Student: An isoleucine just ahead of a glycine tail marks the site on our target, the sulfur carrier protein ThiS.

The target sequence is: MRIQLNGEPYELPDGQNVAHLLERLELVGRRVAVELNLDIVPRSQHAATALKDGDQVEVVHAIGGG

The starting antibody Fv is: VH: EVQLVQSGAEVKKPGSSVKVSCKASGGIFLDLNLSWVRQAPGQGLEWMGGIDVKDGETNYAQKFQGRVTITADESTSTAYMELSSLRSEDTAVYYCARLSDEDPYLMDSWGQGTLVTVSS VL: NFMLTQPHSVSESPGKTVTISCTRSSGGTRIFFIYWYQQRPGSAPTTVIYRKDVRFSGVPDRFSGSIDSSSNSASLTISGLKTEDEADYYCQSFDSSVRSIVFGGGTKLTVL

Here is the predicted structure of the unmutated complex.
Amino acid sequence: MRIQLNGEPYELPDGQNVAHLLERLELVGRRVAVELNLDIVPRSQHAATALKDGDQVEVVHAIGGG
Amino acid sequence: EVQLVQSGAEVKKPGSSVKVSCKASGGIFLDLNLSWVRQAPGQGLEWMGGIDVKDGETNYAQKFQGRVTITADESTSTAYMELSSLRSEDTAVYYCARLSDEDPYLMDSWGQGTLVTVSS
Amino acid sequence: NFMLTQPHSVSESPGKTVTISCTRSSGGTRIFFIYWYQQRPGSAPTTVIYRKDVRFSGVPDRFSGSIDSSSNSASLTISGLKTEDEADYYCQSFDSSVRSIVFGGGTKLTVL
């Protein structure tokens, strides 16, 4: 599938979720805010939130760290 | 369930510094993200800066850049905010607050506040 | 860098409904989420609403939040006003361009 990640096209396997995306970006354990289609995805819902073709995703580093 | 207990009120002279403590309990200190917010008498809330305790990384509001230093001491589970070159307009209640793990923009726990009075 | 503007004060009678607005200035980021805090006199702030419309634990369902992204505005609505709702209310957002938390100026709610 193809998504928009921070304004750029990004390809990942079909059926992946937000937690898989963060693994691919090497951000596991990093404090980030994730927006999916202009809504915040809470940390507890990363693994339960599936991505689909055409999704708009923003990954932002949170306050107080990287 | 994280509890934040701050140091007591202080009276300071202009030109001096103040260091306010914030002791955390009820959680894993290294996992905390802490912010400092102040409130002058009769005024609104003003964010000063924050720290990721695990790696010691800090981020400061532009207004306080160069005057504020935020630190953490794992051995005592205590964070500190130091404000230098004090002026009368720095008279305020200073709060520490925890940023939520679930939502990194949400302050979900607050200390009781520390009154700092700057007077000649 | 953006600012959040709130009315300085609002007042209404017990049992009535009040709406407190929060407007982001024209320099706003792509992220527009509003958090609402209540502060009673002499106390630290407590959370009312987060992520625009989610009530924090223990907050009565007469409190509600909404966002109008097309006008860069948000509202906190309190129905069935009680005297215990008399407090200062602050909206808060995040400015990703400078990685800073931004508070509104606060609104004093008086229940007459």
């Amino acid at each position: 599938m193809r998504i928009q990640l921070n304004g750029e096209p990004y390809e990942l396997p079909d059926g992946q979720n937000v937690a898989h995306l963060l693994e691919r970006l090497e951000l596991v354990g990093r404090r980030v805010a994730v927006e999916l289609n202009l809504d915040i995805v809470p940390r507890s819902q990363h693994a339960a939130t599936a991505l689909k073709d055409g999704d708009q995703v923003e990954v932002v580093h949170a306050i107080g760290g990287g | 369930e994280v509890q934040l207990v701050q140091s007591g009120a202080e009276v300071k002279k202009p030109g001096s510094s103040v260091k306010v403590s914030c002791k955390a309990s009820g959680g894993i200190f290294l996992d905390l993200n802490l912010s400092w917010v102040r409130q002058a008498p009769g005024q609104g809330l003003e964010w000063m800066g924050g720290i990721d305790v695990k790696d010691g990384e800090t981020n400061y509001a532009q207004k306080f850049q160069g005057r504020v230093t935020i630190t953490a001491d794992e051995s005592t589970s205590t964070a500190y905010m130091e404000l230098s070159s004090l002026r009368s307009e720095d008279t305020a209640v200073y709060y520490c607050a925890r940023l939520s793990d679930e939502d990194p923009y949400l302050m979900d726990s607050w200390g009781q506040g520390t009154l700092v009075t700057v007077s000649s | 860098n953006f600012m959040l503007t709130q009315p300085h004060s609002v007042s209404e009678s017990p049992g009535k409904t009040v709406t407190i607005s929060c407007t982001r200035s024209s320099g706003g980021t792509r992220i527009f989420f509003i958090y609402w805090y209540q502060q009673r006199p002499g106390s630290a702030p407590t959370t009312v609403i987060y992520r625009k419309d989610v009530r924090f634990s223990g907050v009565p369902d007469r409190f509600s939040g909404s966002i109008d992204s097309s006008s860069n505005s948000a509202s906190l609505t309190i129905s069935g006003l009680k005297t215990e709702d008399e407090a200062d209310y602050y909206c808060q957002s995040f400015d990703s361009s400078v990685r800073s938390i931004v508070f509104g100026g606060g609104t004093k709610l008086t229940v007459l």

How should I read the results?

Tutor: Every structure and binding effect here is computed, not measured. HC and LC mark the antibody's heavy and light chains, and numbering runs sequentially along each chain.

Student: Would swapping the starting design for HC N33L/LC F32K improve our hit?

Tutor: Yes, an improvement is predicted, and both substitutions carry forward. In CDR-H1, leucine lies against target R31 as asparagine does. In CDR-L1, phenylalanine has no steady contact, whereas lysine touches target L38 and forms salt bridges with target E35 and E58, while LC R30 loses its bridge to the latter. A positive charge plausibly suits this acidic patch, but neither substitution is tested alone.

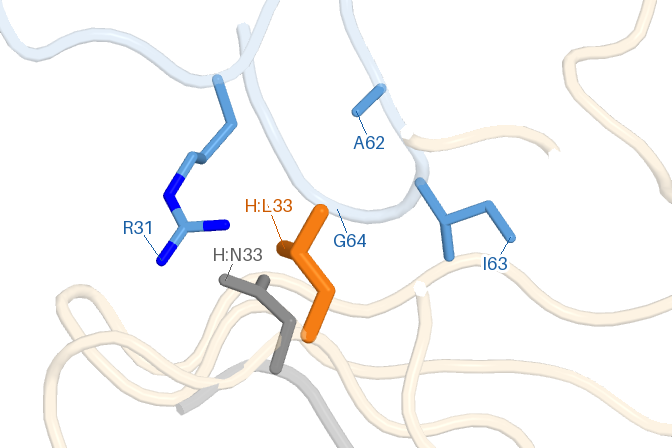
HC N33L, with the old side chain gray, the new one orange, and target R31, A62, I63 and G64 blue. Each close-up shows one of several predicted models, with close polar atoms joined by dashes; the text counts only contacts that most of the models share.

Student: I'm tempted to drop HC G50L. Would I miss a better binder?

Tutor: No, drop it; predicted binding declines. This CDR-H2 glycine only grazes target I63. Leucine presses against that isoleucine, but HC W47, HC L99 and LC I101 lose their hold on it, suggesting that the added bulk displaces existing packing.

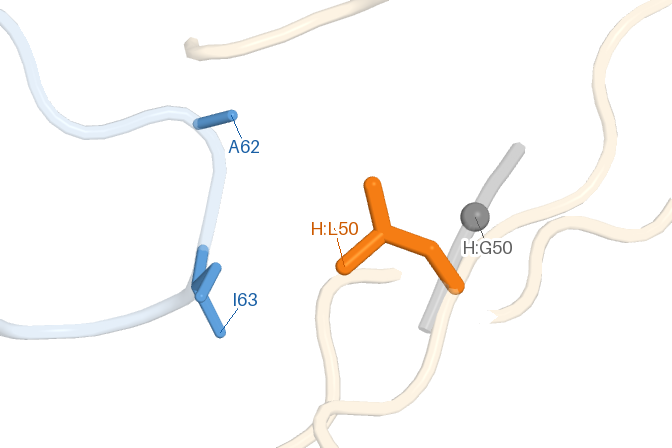
HC G50L beside target A62 and I63.

Student: Does HC D52L represent an improvement?

Tutor: No, it is a predicted regression. The CDR-H2 aspartate lightly brushes target R31 and I63 through G65. Leucine settles against target R31, while target I63 gains HC L33 and loses LC I101. These exchanges don't clearly explain the decline.

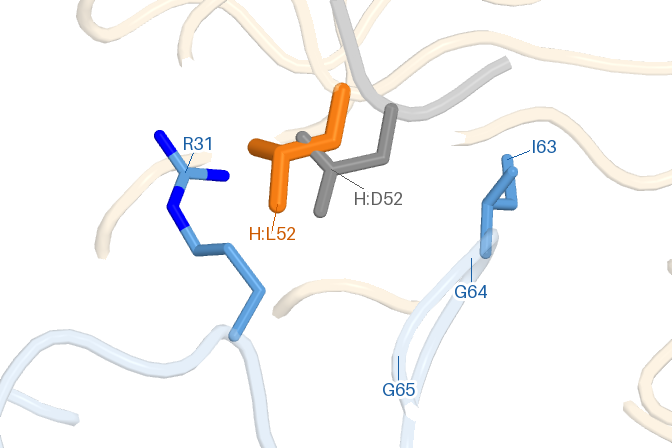
HC D52L with target R31, I63, G64 and G65.

Student: Is HC Y105W/LC R99N tolerated without loss of affinity?

Tutor: No, modelled affinity falls. The CDR-H3 tyrosine rests on target A33 and I40 and hydrogen-bonds to target E35. Tryptophan keeps only the alanine contact and adds target V60. In CDR-L3, asparagine loses arginine's hydrogen bond to the target G65 backbone. Either loss could matter.

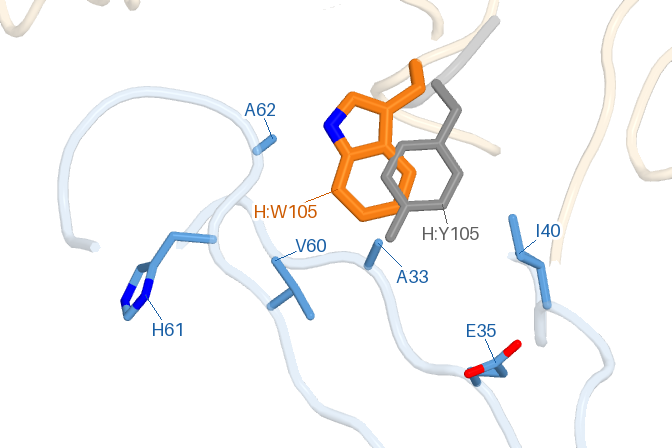
HC Y105W among target A33, E35, I40 and V60.

Student: Would replacing the best design so far with HC G50M/K54T improve our hit?

Tutor: No, a setback is predicted. Methionine reaches target A62 and I63, but HC W47 and L99 come off that isoleucine. At HC 54, lysine and threonine both merely skim the target. Crowding at HC 50 seems likely, though the threonine may contribute.

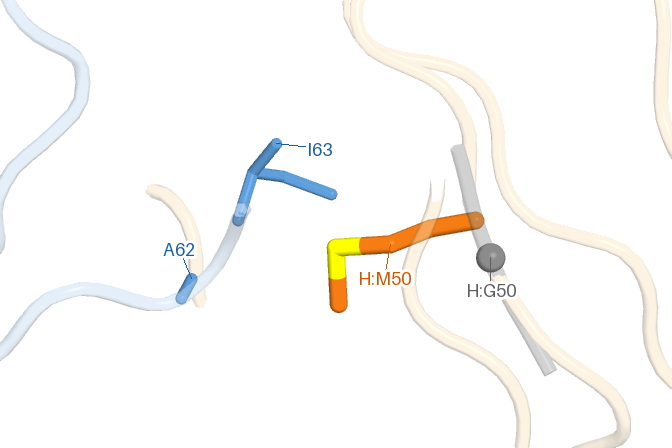
HC G50M beside target A62 and I63.

Student: If I drop LC F33A from the panel, do I miss a better binder?

Tutor: Yes, keep it; it is predicted to bind better and carries forward. The CDR-L1 phenylalanine lies across target E35, L38, D39 and I40, while alanine hardly reaches the last. Elsewhere, HC N59 meets target I63 as HC W47 and LC I101 leave it, LC F94 meets target V60, and LC R99 hydrogen-bonds to the target H61 backbone. Removing a bulky ring beside acidic residues may let the interface settle differently.

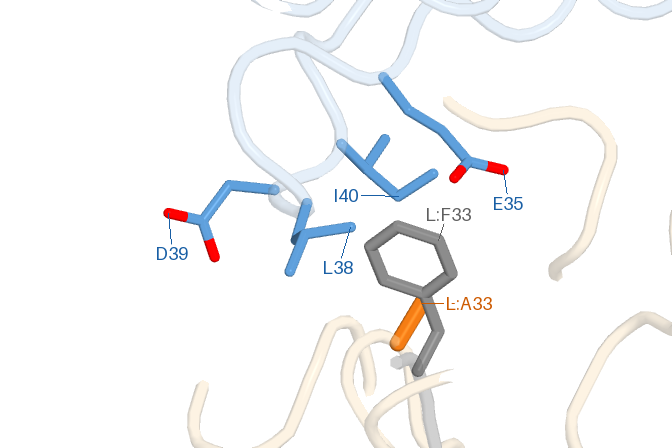
LC F33A with target E35, L38, D39 and I40.

Student: Is LC F94V/S96W an improvement in binding?

Tutor: No, the prediction is a regression. In CDR-L3, valine gives up phenylalanine's packing against target V60 and A62. Tryptophan covers target A33, I40 and V60, far more than serine reaches, but HC Y105 loses target E35 and I40. The new ring may intrude on the tyrosine, although the substitutions' effects aren't separated here.

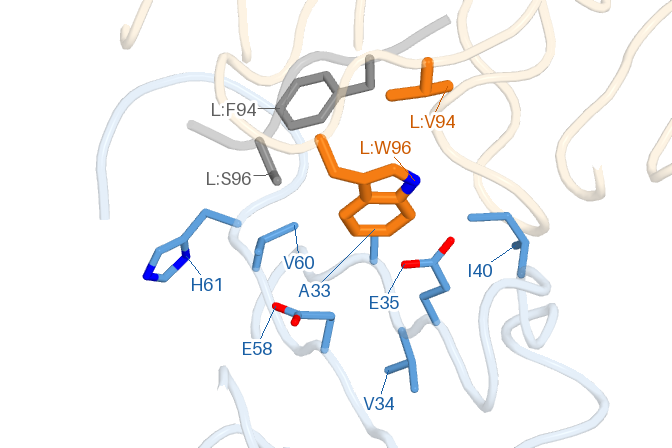
LC F94V/S96W near target A33, E35, I40 and V60.

Student: Can the design take HC G50R without losing affinity?

Tutor: No, computed affinity drops. Unlike glycine, arginine hydrogen-bonds to the target A62 backbone and leans firmly on target I63. However, HC L99 again loses that isoleucine, and HC Y105 loses its bond to target E35. A polar side chain apparently crowds this spot too.

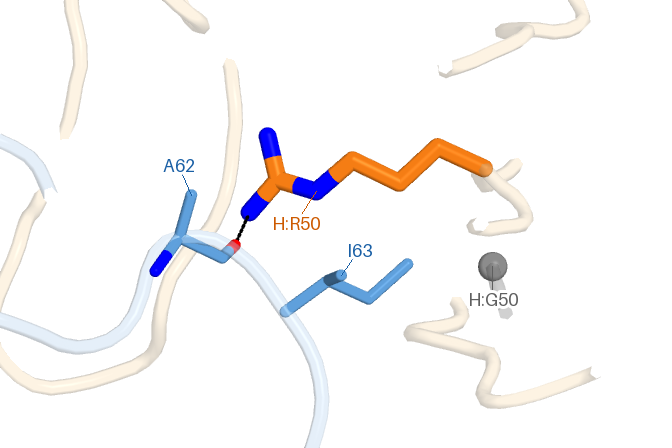
HC G50R beside target A62 and I63.

Student: Would switching to HC G50F improve our hit?

Tutor: No, it is modelled as a setback. The ring fills the space glycine leaves beside target A62 and I63, while HC N59 and L99 lose the isoleucine and LC R99 loses its bond to target H61. Size seems to be the shared problem at HC 50.

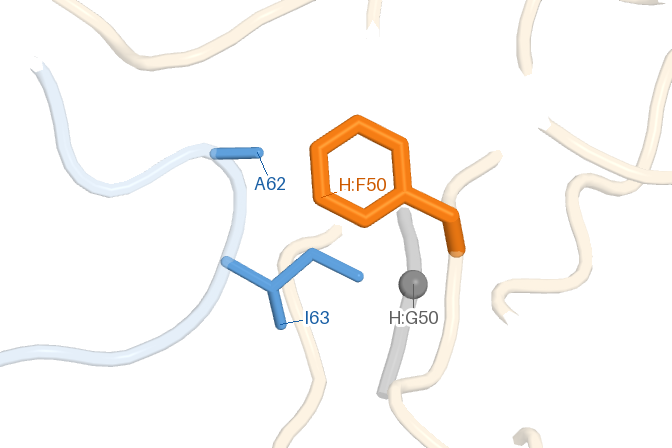
HC G50F beside target A62 and I63.

Student: I'm tempted to drop HC Y105R/LC F94L. Would that cost me a better binder?

Tutor: No, drop it; binding is expected to decline. Arginine forms a salt bridge with target E35 but gives up tyrosine's packing against target A33, I40 and A62. Leucine loses target A62 and scarcely reaches target V60. The charge pair apparently cannot repay the combined loss of aromatic packing.

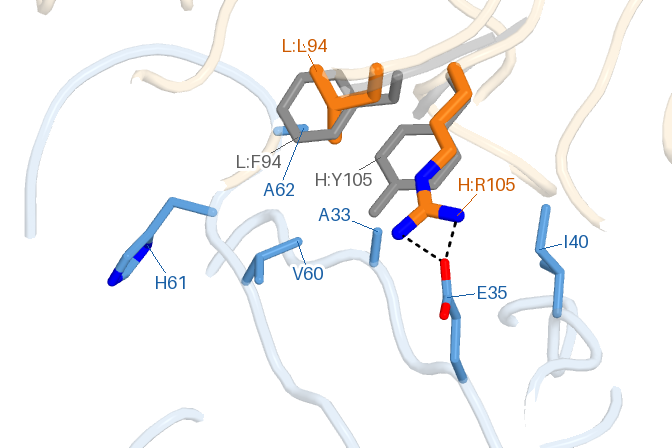
HC Y105R/LC F94L with target A33, E35, I40, V60 and A62.

Student: Does HC D55Y improve binding?

Tutor: Yes, it is a predicted improvement and carries forward. The CDR-H2 aspartate has no stable partner, whereas tyrosine lies against target R30, and aromatic faces generally suit arginine. HC E57 also gains a salt bridge to that arginine, and HC K54 no longer sits near the like charge of target R31. Each could help.

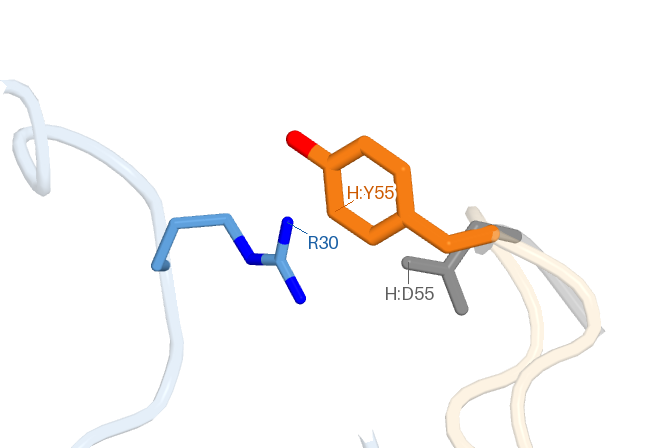
HC D55Y beside target R30.

Student: Is LC F94L tolerated on its own?

Tutor: No, predicted affinity is lost. Phenylalanine's packing against target V60 and A62 shrinks to a glancing touch on the valine, with no contacts changing elsewhere. That suggests the ring's reach matters, beyond simply being hydrophobic.

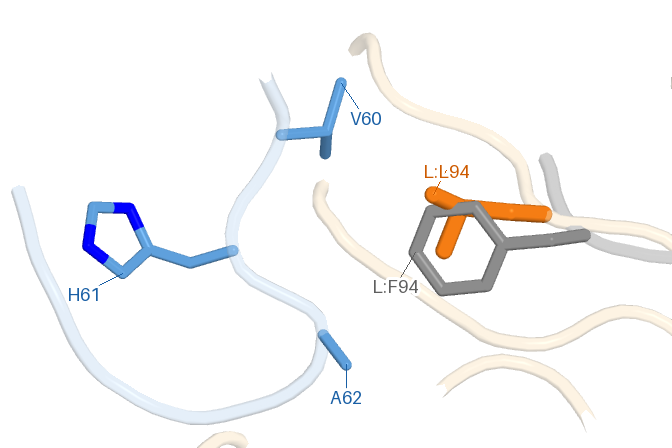
LC F94L with target V60, H61 and A62.

Student: Would trading the best design so far for HC D52I improve our hit?

Tutor: No, the computed result is a setback. Both side chains only brush the target's tail. With isoleucine, HC E57 loses target G64 and its bond to the target G65 backbone, while HC N59 shifts its backbone bond from target A62 to I63. Since leucine also fares worse, aspartate may support this loop indirectly.

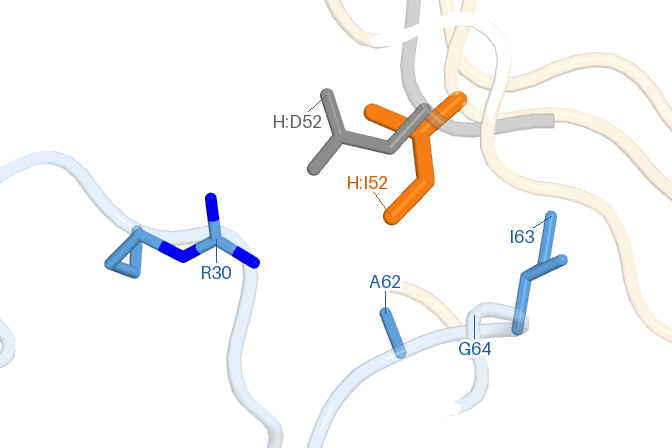
HC D52I with target R30, A62, I63 and G64.

Student: Would dropping HC P104V mean missing a better binder?

Tutor: No, it is predicted to bind about the same, so proline stays. In CDR-H3, both residues sit against target V32, A33 and A62. Valine also reaches target R31, without evident benefit.

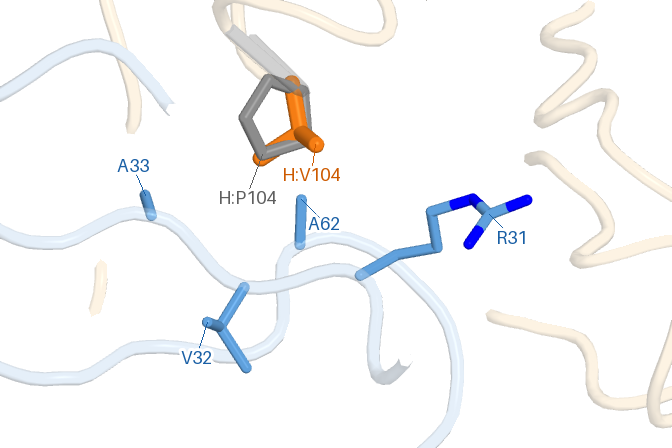
HC P104V among target R31, V32, A33 and A62.

Student: Does LC I101F represent an improvement?

Tutor: Yes, predicted binding improves, and the substitution is kept. In the best design so far, this CDR-L3 isoleucine has no lasting target contact. Phenylalanine reaches target A62, plausibly filling a gap beside that small side chain.

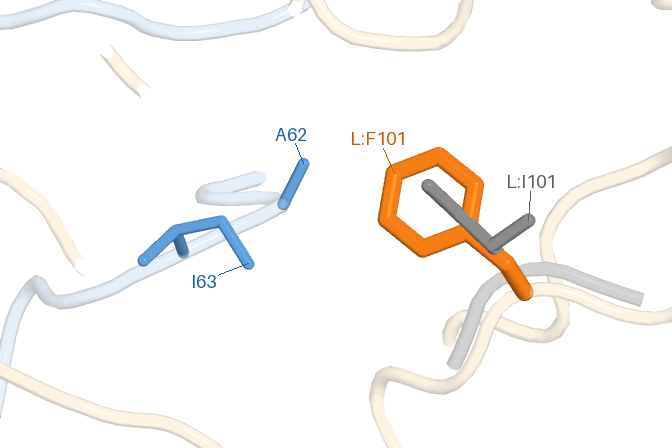
LC I101F beside target A62 and I63.

Student: Which design ranks best overall?

Tutor: The one combining HC N33L/D55Y with LC F32K/F33A/I101F. It is predicted to bind far better than the start, with a confidently modelled interface.

Its sequence is: VH: EVQLVQSGAEVKKPGSSVKVSCKASGGIFLDLLLSWVRQAPGQGLEWMGGIDVKYGETNYAQKFQGRVTITADESTSTAYMELSSLRSEDTAVYYCARLSDEDPYLMDSWGQGTLVTVSS VL: NFMLTQPHSVSESPGKTVTISCTRSSGGTRIKAIYWYQQRPGSAPTTVIYRKDVRFSGVPDRFSGSIDSSSNSASLTISGLKTEDEADYYCQSFDSSVRSFVFGGGTKLTVL

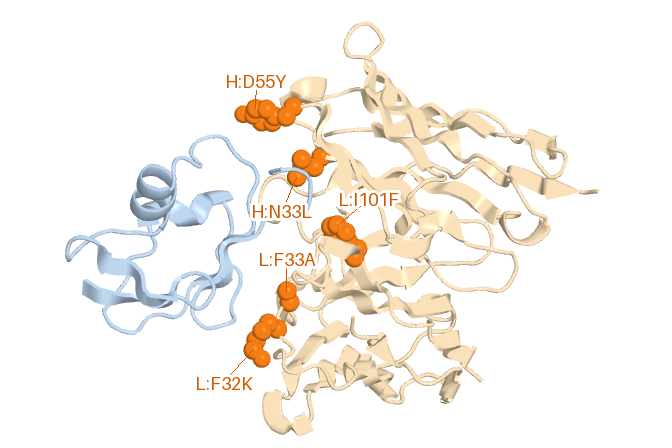
The final complex, with the target pale blue, the binder pale orange, and side chains that differ from the start as orange spheres.

Student: What does this target want from a binder?

Tutor: The predictions favor aromatic rings in particular places: LC F94 and F101 at the target V60 and A62 patch, HC Y55 against target R30, and probably HC Y105, which combines packing with a hydrogen bond to target E35 but is never changed alone.

Around these, the model pairs opposite charges: HC E57 with target R30, HC D101 with target R31, and LC K52 with target D39. HC E102 hydrogen-bonds to target R43 and S44, while HC N59 and LC R99 hold the tail's backbone. HC L33 and LC K32 are favored as a pair, though the lysine's salt bridges are absent from the final model.

The predictions also favor leaving room, with alanine at LC 33 and glycine at HC 50, where every larger residue tried accompanies the loss of HC L99 from target I63. They argue against bulk there, against leucine or isoleucine at HC 52, and against shrinking LC F94.